# Designing a nanobody against a DUF5067 domain-containing protein

The target is a DUF5067 domain-containing protein from Eggerthia catenaformis.

Target sequence: MKKILLILAILLTVGCSSKDNVKSEETYSLKEYHQIINKIQSGSVTPHKPYFQARLFYSSMNNSYRYDLIIDKPKGTYKNIKCLSYSSYKKDSYHPSLGLFDTKQYSLKSNYIDKGKSYYKGISLSGLVTKKSPLKCYFEYTDDTNQRKHFIFEVNYET

Starting nanobody, numbered sequentially along the chain: QVQLVESGGGLVQPGGSLRLSCAASGFTISDKIMGWYRQAPGKQRELVARFFKVLFIFYADSVKGRFTISGDNAKNTVYLQMNSLKPEDTAVYYCNARQSRVLDDEELQDYWGQGTQVTVSS

Co-folded model of the target and the binder:
């Protein structure tokens, strides 16, 4: 039993929602994660529509490679990003992601940085793999008309 | 200014235990991917364990079941509990904080501690 639930149950009328929020949030995030994986595995790649720069770097490790996928220089506005980098050679327990298991929001906007409003210069994903390869990336966002959009693109690594 | 300070290394007999600590300053450990690496003489530095949130813990195969990585957000410190130590665990152990998931002018780099020596010998 969490301390917060005990305090809330005694002093406030905040009921079961406080008690279950952490578990429900993790359950939702895992379900959403698997849905994204399924979309990557079954979906079409959209390589001619990245609206930003995406660069993939590999570093050698003992018996593995670390990759860093950097997304920056947005050409428009991308609010509340959900992003996942997918490799067939992953060594991590889960594919790296941003905006899925976080309480933090991430946004990118052309020529605009405001950390207080969660608008950053760029975002990055890092993972551990057994082999260098191109990656597939799922990218989901809210556009300027408040519509939720996503696409899947492929990134070749820098040499 | 980001700083990582490792402690807890030493000389131990095979089968023994050590607990390494990595005290972080200049950032909050929950904001970065924290890891332990090791480097034995003549070998490349290798990842031992990586910690980011409760769902993203990784261990190298050679240490699974013997080593445990954990964090204490209140002390801004990451730990590596090393049990059932073997001579092949002898190395300098480094704490690492990987770049944030966001890019600022100062967030495009790894940060490394100075390392702490672990020696397992009879």
């Amino acid at each position: 039993m969490k301390k917060i639930l005990l305090i809330l149950a005694i002093l406030l009328t905040v009921g079961c929602s406080s008690k279950d929020n952490v578990k429900s949030e993790e359950t939702y995030s895992l379900k959403e994660y698997h849905q994204i994986i399924n979309k990557i595995q079954s979906g079409s790649v959209t390589p001619h529509k990245p609206y930003f720069q995406a660069r993939l770097f590999y570093s050698s490790m003992n018996n593995s490679y670390r990759y860093d996928l950097i997304i920056d220089k947005p050409k428009g506005t991308y609010k509340n990003i959900k992003c996942l980098s997918y490799s067939s050679y992953k060594k991590d327990s889960y594919h790296p992601s941003l905006g899925l298991f976080d309480t933090k929001q991430y946004s990118l906007k052309s020529n605009y940085i405001d950390k207080g409003k969660s608008y950053y210069k760029g975002i990055s994903l890092s993972g551990l793999v057994t082999k260098k390869s191109p990656l597939k990336c799922y990218f989901e966002y809210t556009d300027d008309t408040n519509q939720r959009k996503h696409f899947i693109f492929e990134v070749n690594y820098e040499t | 200014q980001v700083q990582l300070v490792e402690s807890g290394g030493g000389l131990v007999q095979p089968g023994g235990s050590l607990r390494l600590s990595c005290a972080a300053s200049g950032f909050t450990i929950s904001d970065k991917i924290m890891g332990w690496y090791r480097q034995a003489p003549g070998k490349q530095r290798e990842l031992v364990a990586r910690f980011f949130k409760v769902l993203f813990i990784f261990y190298a195969d050679s240490v699974k079941g013997r080593f445990t990585i954990s964090g204490d957000n209140a002390k801004n410190t990451v730990y590596l509990q090393m049990n059932s130590l073997k001579p092949e665990d002898t190395a300098v152990y480094y704490c690492n904080a990987r770049q944030s998931r966001v890019l600022d002018d100062e967030e495009l780099q790894d940060y490394w501690g100075q390392g702490t020596q672990v020696t397992v010998s009879s």

All structures and changes in binding described here are computed predictions, not measurements.

## Step 1: D104Q

Problem: The starting design is the first reference, against which substitutions are judged. What does removing a CDR3 charge with D104Q do?

Solution: The substitution is predicted to be neutral. Neither design settles into a reliable pose, so there are no contacts to compare, and the reference stays.

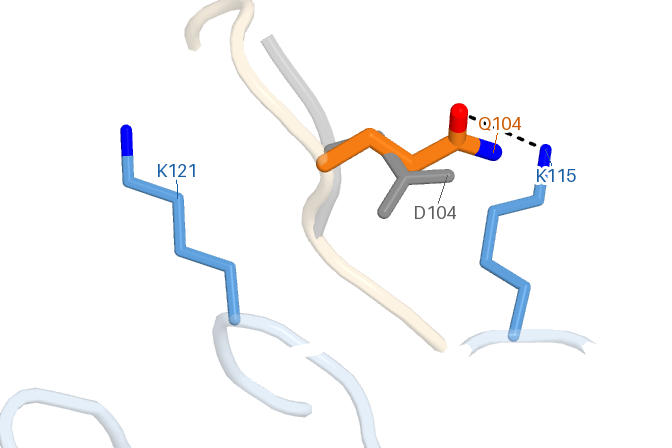
D104Q with target Lys115 and Lys121, showing the old side chain in gray, the new one in orange and target residues in blue. Here and below, any dashes link polar atoms that lie close in one sampled model; only those that persist from model to model count as bonds in the text.

## Step 2: V54R/R98L/D110E

Problem: How does V54R/R98L/D110E, spanning CDR2 and CDR3, compare?

Solution: It scores above the reference and replaces it. A defined pose appears, with binder Arg54 forming a salt bridge to target Glu26 and binder Glu110 another to target Arg66. Binder Leu98 grazes target Arg66 and Ser126. Removing a positive charge near that arginine may help, but no substitution can be credited alone.

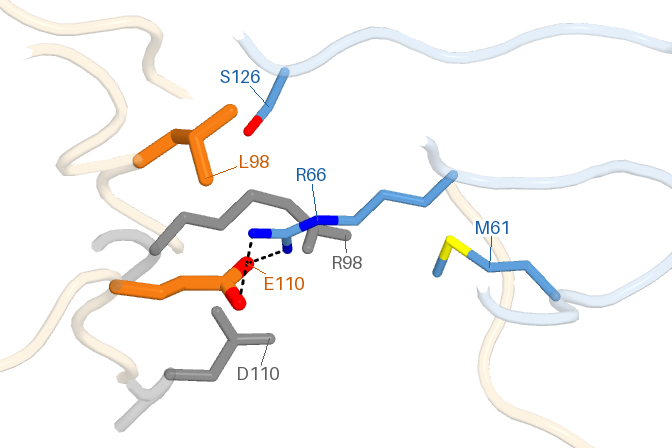
R98L and D110E with target Met61, Arg66 and Ser126.

## Step 3: V102P

Problem: What happens when V102P puts proline into CDR3?

Solution: The change is predicted to be deleterious and is dropped. Binder Val102 packs against target Tyr106 and Tyr120, whereas the proline variant has no dependable pose. Proline restricts the backbone and lacks an amide hydrogen, which may not suit this stretch.

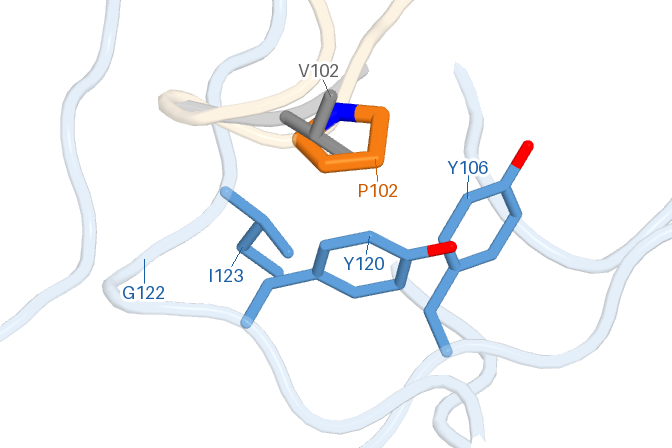
V102P with target Tyr106, Tyr120, Gly122 and Ile123.

## Step 4: F58Y/E110D

Problem: F58Y/E110D adds a hydroxyl in CDR2 and shortens an acid in CDR3. Do such conservative substitutions matter?

Solution: The pair scores below the reference and is discarded. Binder residue 58 still rests on target Lys91, and residue 110 still pairs with target Arg66. Binder Gln109 loses a hydrogen bond to target Ser124, but the cause of the decline is unclear.

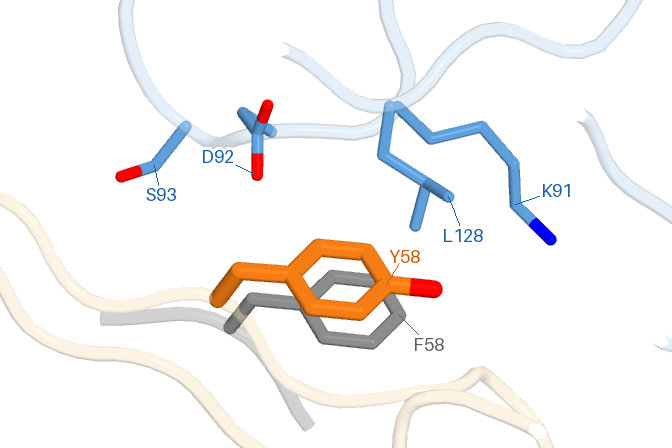
F58Y with target Lys91, Asp92, Ser93 and Leu128.

## Step 5: L55P/E107G

Problem: What follows from L55P/E107G, a proline in CDR2 and a glycine in CDR3?

Solution: Predicted to be beneficial, this pair becomes the reference. Binder Leu55 only brushes target Phe101, while Pro55 packs against both Tyr94 and Phe101. Position 107 has no stable contact either way.

Binder Arg50 gains hydrogen bonds to target Ser126, and binder Gln44 meets target Asn62. The Gln109 hydrogen bond goes, as does a salt bridge from binder Arg101 to target Asp102. Proline's fit against aromatic rings is a plausible contributor, though the glycine may also count.

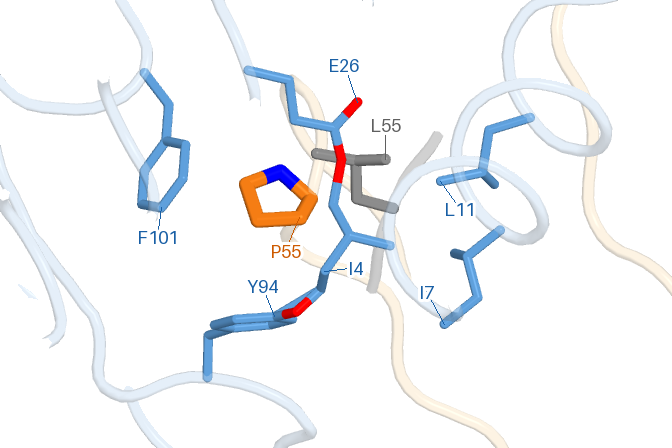
L55P with target residues including Tyr94 and Phe101.

## Step 6: F51N/L108Q

Problem: How does F51N/L108Q fare, turning hydrophobic residues polar in CDR2 and CDR3?

Solution: It scores below the reference, which stands. Binder Leu108 lies against target Asp68, a contact glutamine does not keep. Position 51 holds no lasting contact in either form, yet neighbouring Arg50 lets go of target Ser126 and Leu128. Phe51 may support CDR2 from within, although either substitution could be responsible.

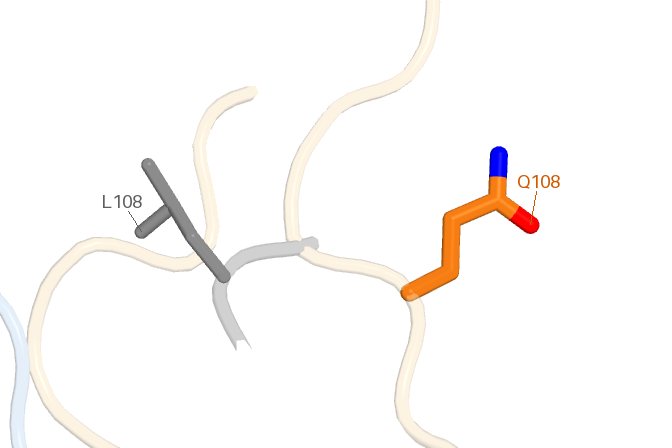
L108Q, with the old binder laid onto the new pose and no target residue close enough to draw.

## Step 7: I57F/L98F/E110R

Problem: I57F/L98F/E110R adds aromatic rings to CDR2 and CDR3 and reverses a CDR3 charge. What is the effect?

Solution: The combination is predicted to be deleterious and is set aside. Binder Arg110 cannot keep glutamate's salt bridge to target Arg66, and like charges may repel. Binder Phe98 packs on target Ser126 as well as Arg66, while position 57 still only skims target Ser93. The pose shifts and binder Arg50 loses target Ser126 and Leu128. New salt bridges, binder Asp31 to target Lys104 and binder Arg101 to target Asp102, apparently do not compensate.

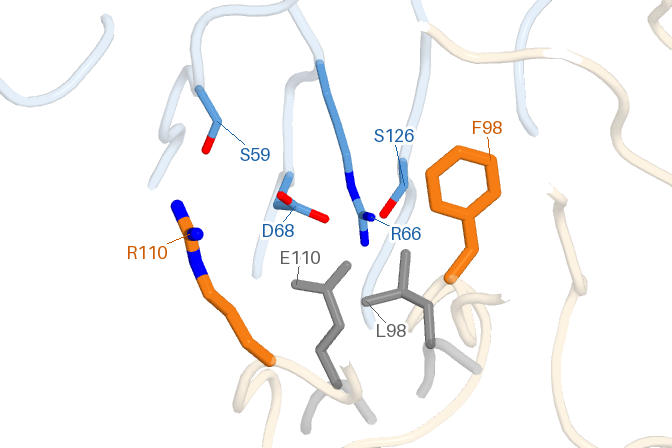
L98F and E110R with target Ser59, Arg66, Asp68 and Ser126.

## Step 8: V102I

Problem: Does one extra carbon in CDR3, through V102I, make a difference?

Solution: Yes, the variant scores above the reference and takes its place. Binder Ile102 keeps valine's contacts with target Tyr106 and Tyr120 and also reaches Lys104. Beside it, binder Arg101 gains packing on target Tyr106 and a backbone hydrogen bond to Ser124, and binder Leu103 meets target Ile123. The longer side chain probably fills this site better and steadies its neighbours.

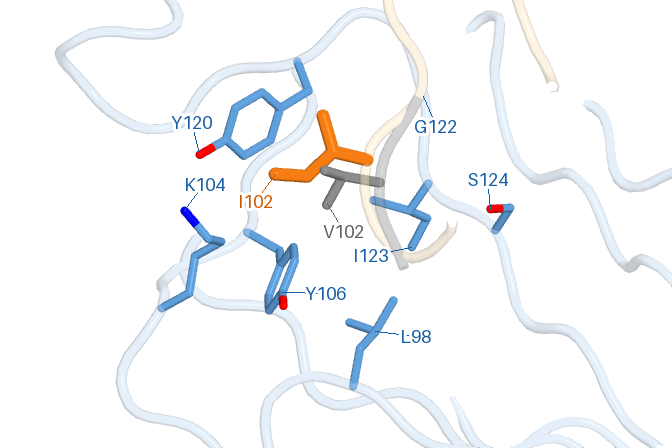
V102I with target residues including Lys104, Tyr106 and Tyr120.

## Step 9: E106G

Problem: What comes of removing a CDR3 side chain with E106G?

Solution: The substitution is predicted to be beneficial and is carried forward. Neither residue touches the target consistently, though binder Phe56 now packs on target Pro96. The effect seems indirect, perhaps through backbone freedom or reduced negative charge.

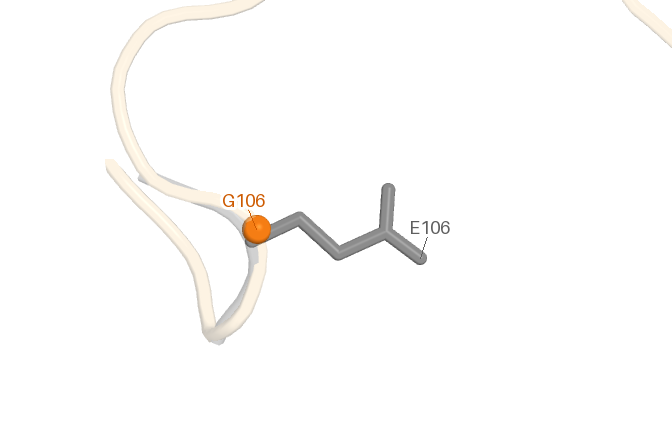
E106G, with no target residue close enough to draw.

## Step 10: K53R/P55I/I102P

Problem: Where does K53R/P55I/I102P, which removes a proline from CDR2 and adds one to CDR3, stand?

Solution: It scores far below the reference and is not kept. Binder Ile55 retains target Phe101 but loses Tyr94, and binder Pro102 retains target Tyr106 and Tyr120 but loses Lys104. Binder Arg101 leaves target Leu125, while Arg53 adds only a glancing contact with target Thr103. Packing thins in both loops, so this step cannot apportion blame.

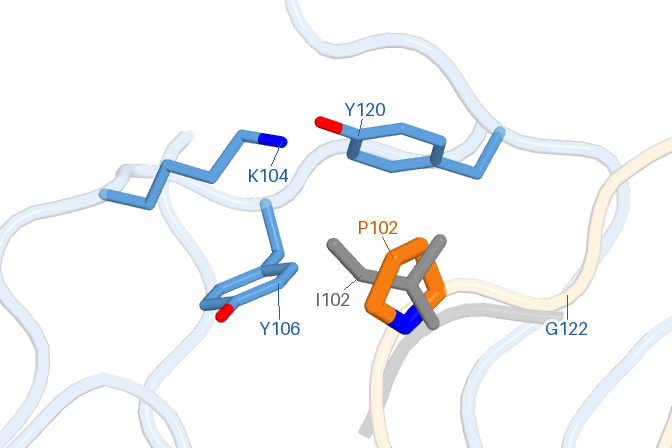
I102P with target Lys104, Tyr106, Tyr120 and Gly122.

## Step 11: Q109S

Problem: How does the design respond to Q109S, a smaller polar residue in CDR3?

Solution: The change is predicted to be strongly deleterious, so Gln109 stays. Neither side chain has a steady partner on the target. Binder Arg101 loses target Leu125, while binder Arg54 packs on target Glu26 and binder Asp105 gains a backbone hydrogen bond to target Lys121. These contacts do not explain so large a drop.

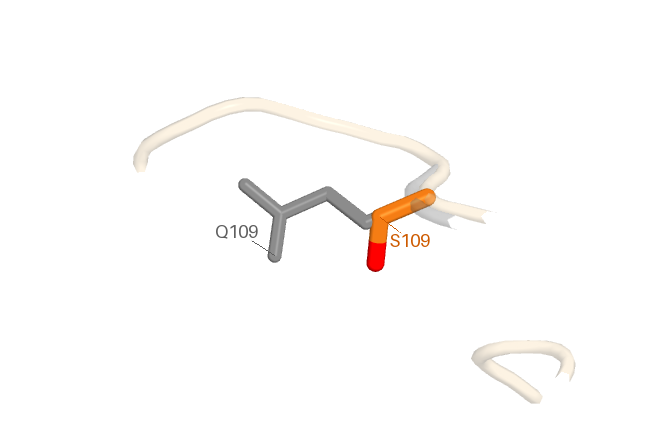
Q109S, with no target residue near enough to show.

## Step 12: P55I

Problem: What does P55I do by itself?

Solution: It scores far below the reference and is dropped. Isoleucine touches target Phe101 but not Tyr94. Binder Phe56 loses target Pro96, and binder Arg50 loses Leu128 and a hydrogen bond to Ser126. Gains in CDR3, binder Ser100 with target Ser124 and binder Arg101 with target Asp102, do not offset this. Proline probably holds CDR2 in a shape that serves its neighbours too.

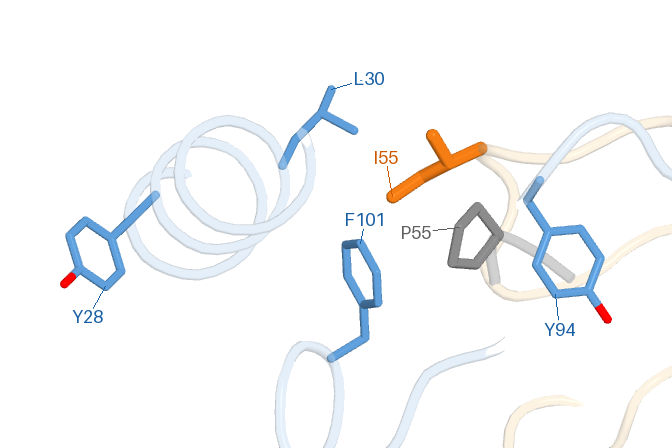
P55I with target Tyr28, Leu30, Tyr94 and Phe101.

## Step 13: I102P

Problem: And what of I102P alone?

Solution: This is predicted to be strongly deleterious, and Ile102 remains. Proline keeps target Tyr106 and Tyr120 but misses Lys104, while binder Glu46 newly meets target Asn62. Valine also misses Lys104 yet outperforms proline in step 3, suggesting that backbone restraint matters as well as reach.

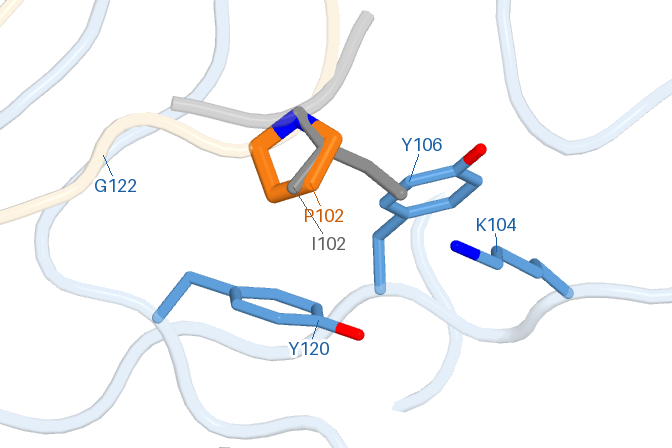
I102P with target Lys104, Tyr106, Tyr120 and Gly122.

## Step 14: K53R/Q99R/I102P

Problem: How does that proline fare alongside two arginines, in K53R/Q99R/I102P?

Solution: The variant falls far below the reference and is discarded. Binder Arg53, unlike the lysine, forms a salt bridge with target Asp102. Binder Arg99 pairs with target Asp68, where glutamine only grazes Ser124, and binder Asp31 pairs with target Lys104. However, binder Pro102 again misses Lys104, Arg101 leaves target Tyr106, and Arg50 loses target Leu128 and a Ser126 hydrogen bond. Added charge pairs do not rescue the proline.

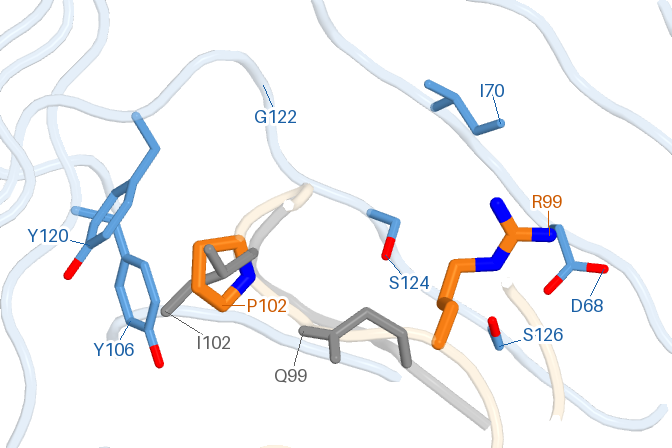
I102P and Q99R with target residues including Asp68, Tyr106, Tyr120 and Ser124.

## Step 15: K53R/P55I

Problem: What happens with K53R/P55I, which leaves CDR3 unchanged?

Solution: The pair is predicted to be strongly deleterious and is not adopted. Here binder Ile55 packs on both target Tyr94 and Phe101 and adds a backbone hydrogen bond to Ser93. Binder Arg53 brushes target Asp102, and Glu46 meets target Asn62. Binder Arg50 loses a hydrogen bond to target Ser126, and Arg101 loses target Leu125. Touching both rings is apparently not enough, consistent with proline shaping the loop.

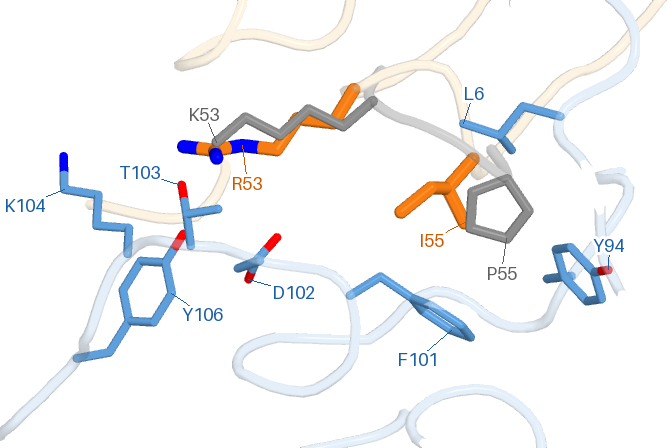
P55I and K53R with target residues including Tyr94, Phe101 and Asp102.

## Step 16: L108P

Problem: How does L108P, a proline later in CDR3, compare?

Solution: It scores below the reference, so leucine stays. Binder Pro108 keeps target Asp68 and adds Ile70, and binder Asp104 gains a salt bridge to target Lys115. The contacts do not account for the decline, though proline may strain the loop.

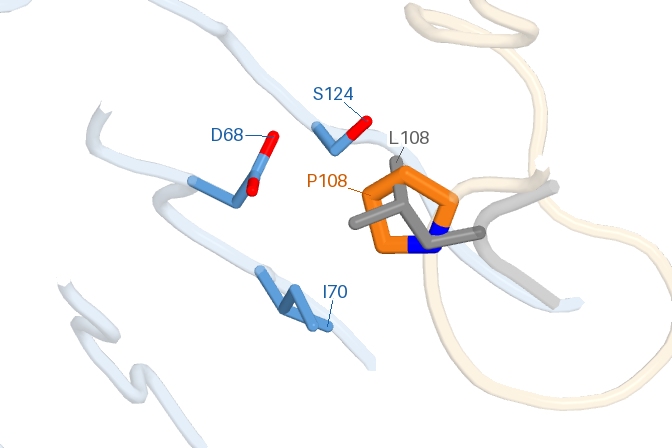
L108P with target Asp68, Ile70 and Ser124.

## Step 17: F58W

Problem: What does a larger CDR2 ring, F58W, bring?

Solution: The prediction is deleterious, and Phe58 is retained. Tryptophan preserves packing on target Lys91 and Leu128 and adds a hydrogen bond to the Lys91 backbone. Binder Phe56 loses target Pro96, however, so the extra bulk may displace the nearby loop.

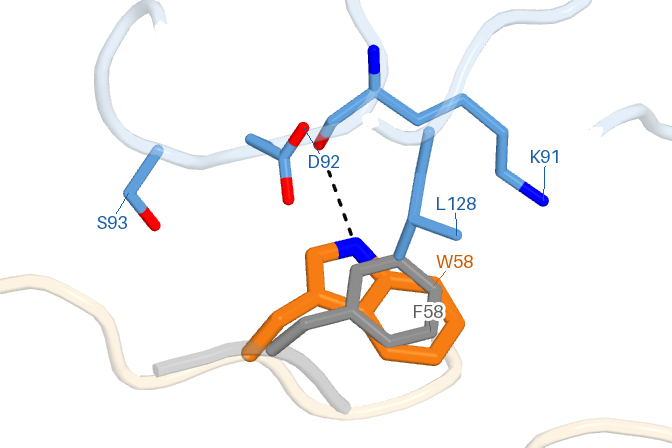
F58W with target Lys91, Asp92, Ser93 and Leu128.

## Step 18: F56A/L103I

Problem: F56A/L103I removes a CDR2 ring and moves a CDR3 side-chain branch. How does it fare?

Solution: It scores far below the reference, which is unchanged. Binder Ala56 loses all of phenylalanine's packing on target Tyr94, Pro96 and Phe101. Binder Ile103 keeps target Gly122, Ile123 and Ser124 and adds a backbone hydrogen bond to Lys121, but loses Ile70.

The pose shifts. Binder Ser100 gains a backbone hydrogen bond to target Ser124 as Arg101 loses one, Arg50 loses a bond to target Ser126, and Phe58 leaves target Lys91. The missing ring is a likely cause, but it is not tested alone.

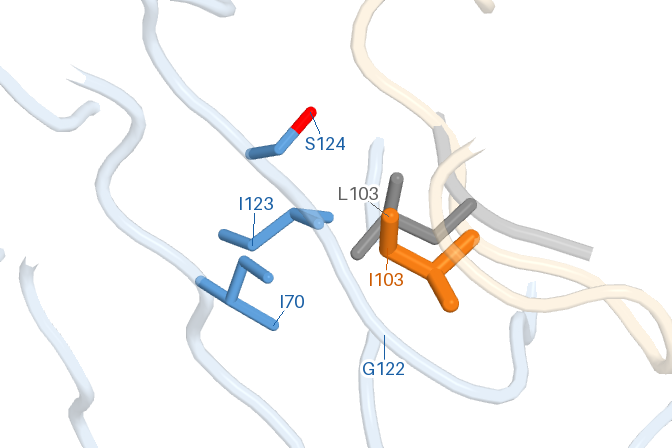
L103I with target Ile70, Gly122, Ile123 and Ser124.

## What the predictions favor

The best design is the reference from step 9, carrying V54R/L55P/R98L/V102I/E106G/E107G/D110E. It scores far above the start and has a confidently predicted interface.

Final sequence: QVQLVESGGGLVQPGGSLRLSCAASGFTISDKIMGWYRQAPGKQRELVARFFKRPFIFYADSVKGRFTISGDNAKNTVYLQMNSLKPEDTAVYYCNALQSRILDDGGLQEYWGQGTQVTVSS

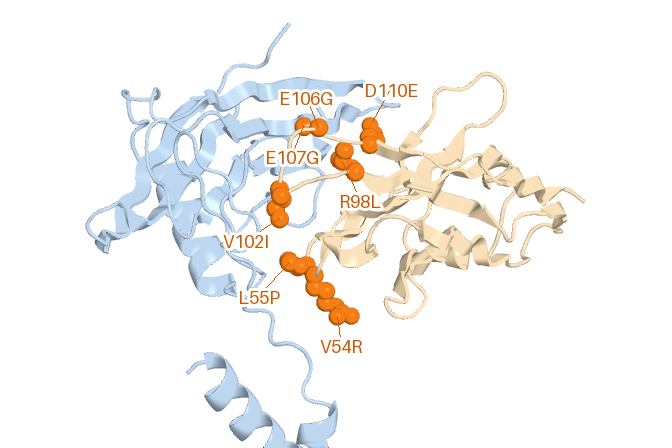
The final complex, with the target in pale blue, the binder in pale orange and side chains that differ from the start as orange spheres.

In CDR2, the predictions favor Pro55 and the aromatic Phe56 against the target patch of Tyr94, Pro96 and Phe101, with Phe58 on target Lys91 and Leu128. Binder Arg50 forms a salt bridge to target Asp92 and hydrogen bonds to Ser126, and its hold loosens in many lower-scoring variants. Framework Tyr37 and Leu47 add packing on target Met61 and Leu128, respectively.

In CDR3, binder Arg101 and Leu103 pair backbone to backbone with target Ser124 and Gly122, respectively. Between them, isoleucine is the preferred residue tried at 102, against target Lys104, Tyr106 and Tyr120. Binder Leu98 and the acidic Glu110 meet target Arg66, and binder Leu108 rests on target Asp68. Gly106 and Gln109 are favored despite lacking steady contacts.

The predictions argue against proline at binder positions 102 and 108, isoleucine at 55, tryptophan at 58 and serine at 109. Alanine at 56 and arginine at 110 are suspect, though only tested in combination. Close hydrophobic packing and a suitable loop shape appear to serve this target better than simply adding salt bridges or hydrogen bonds.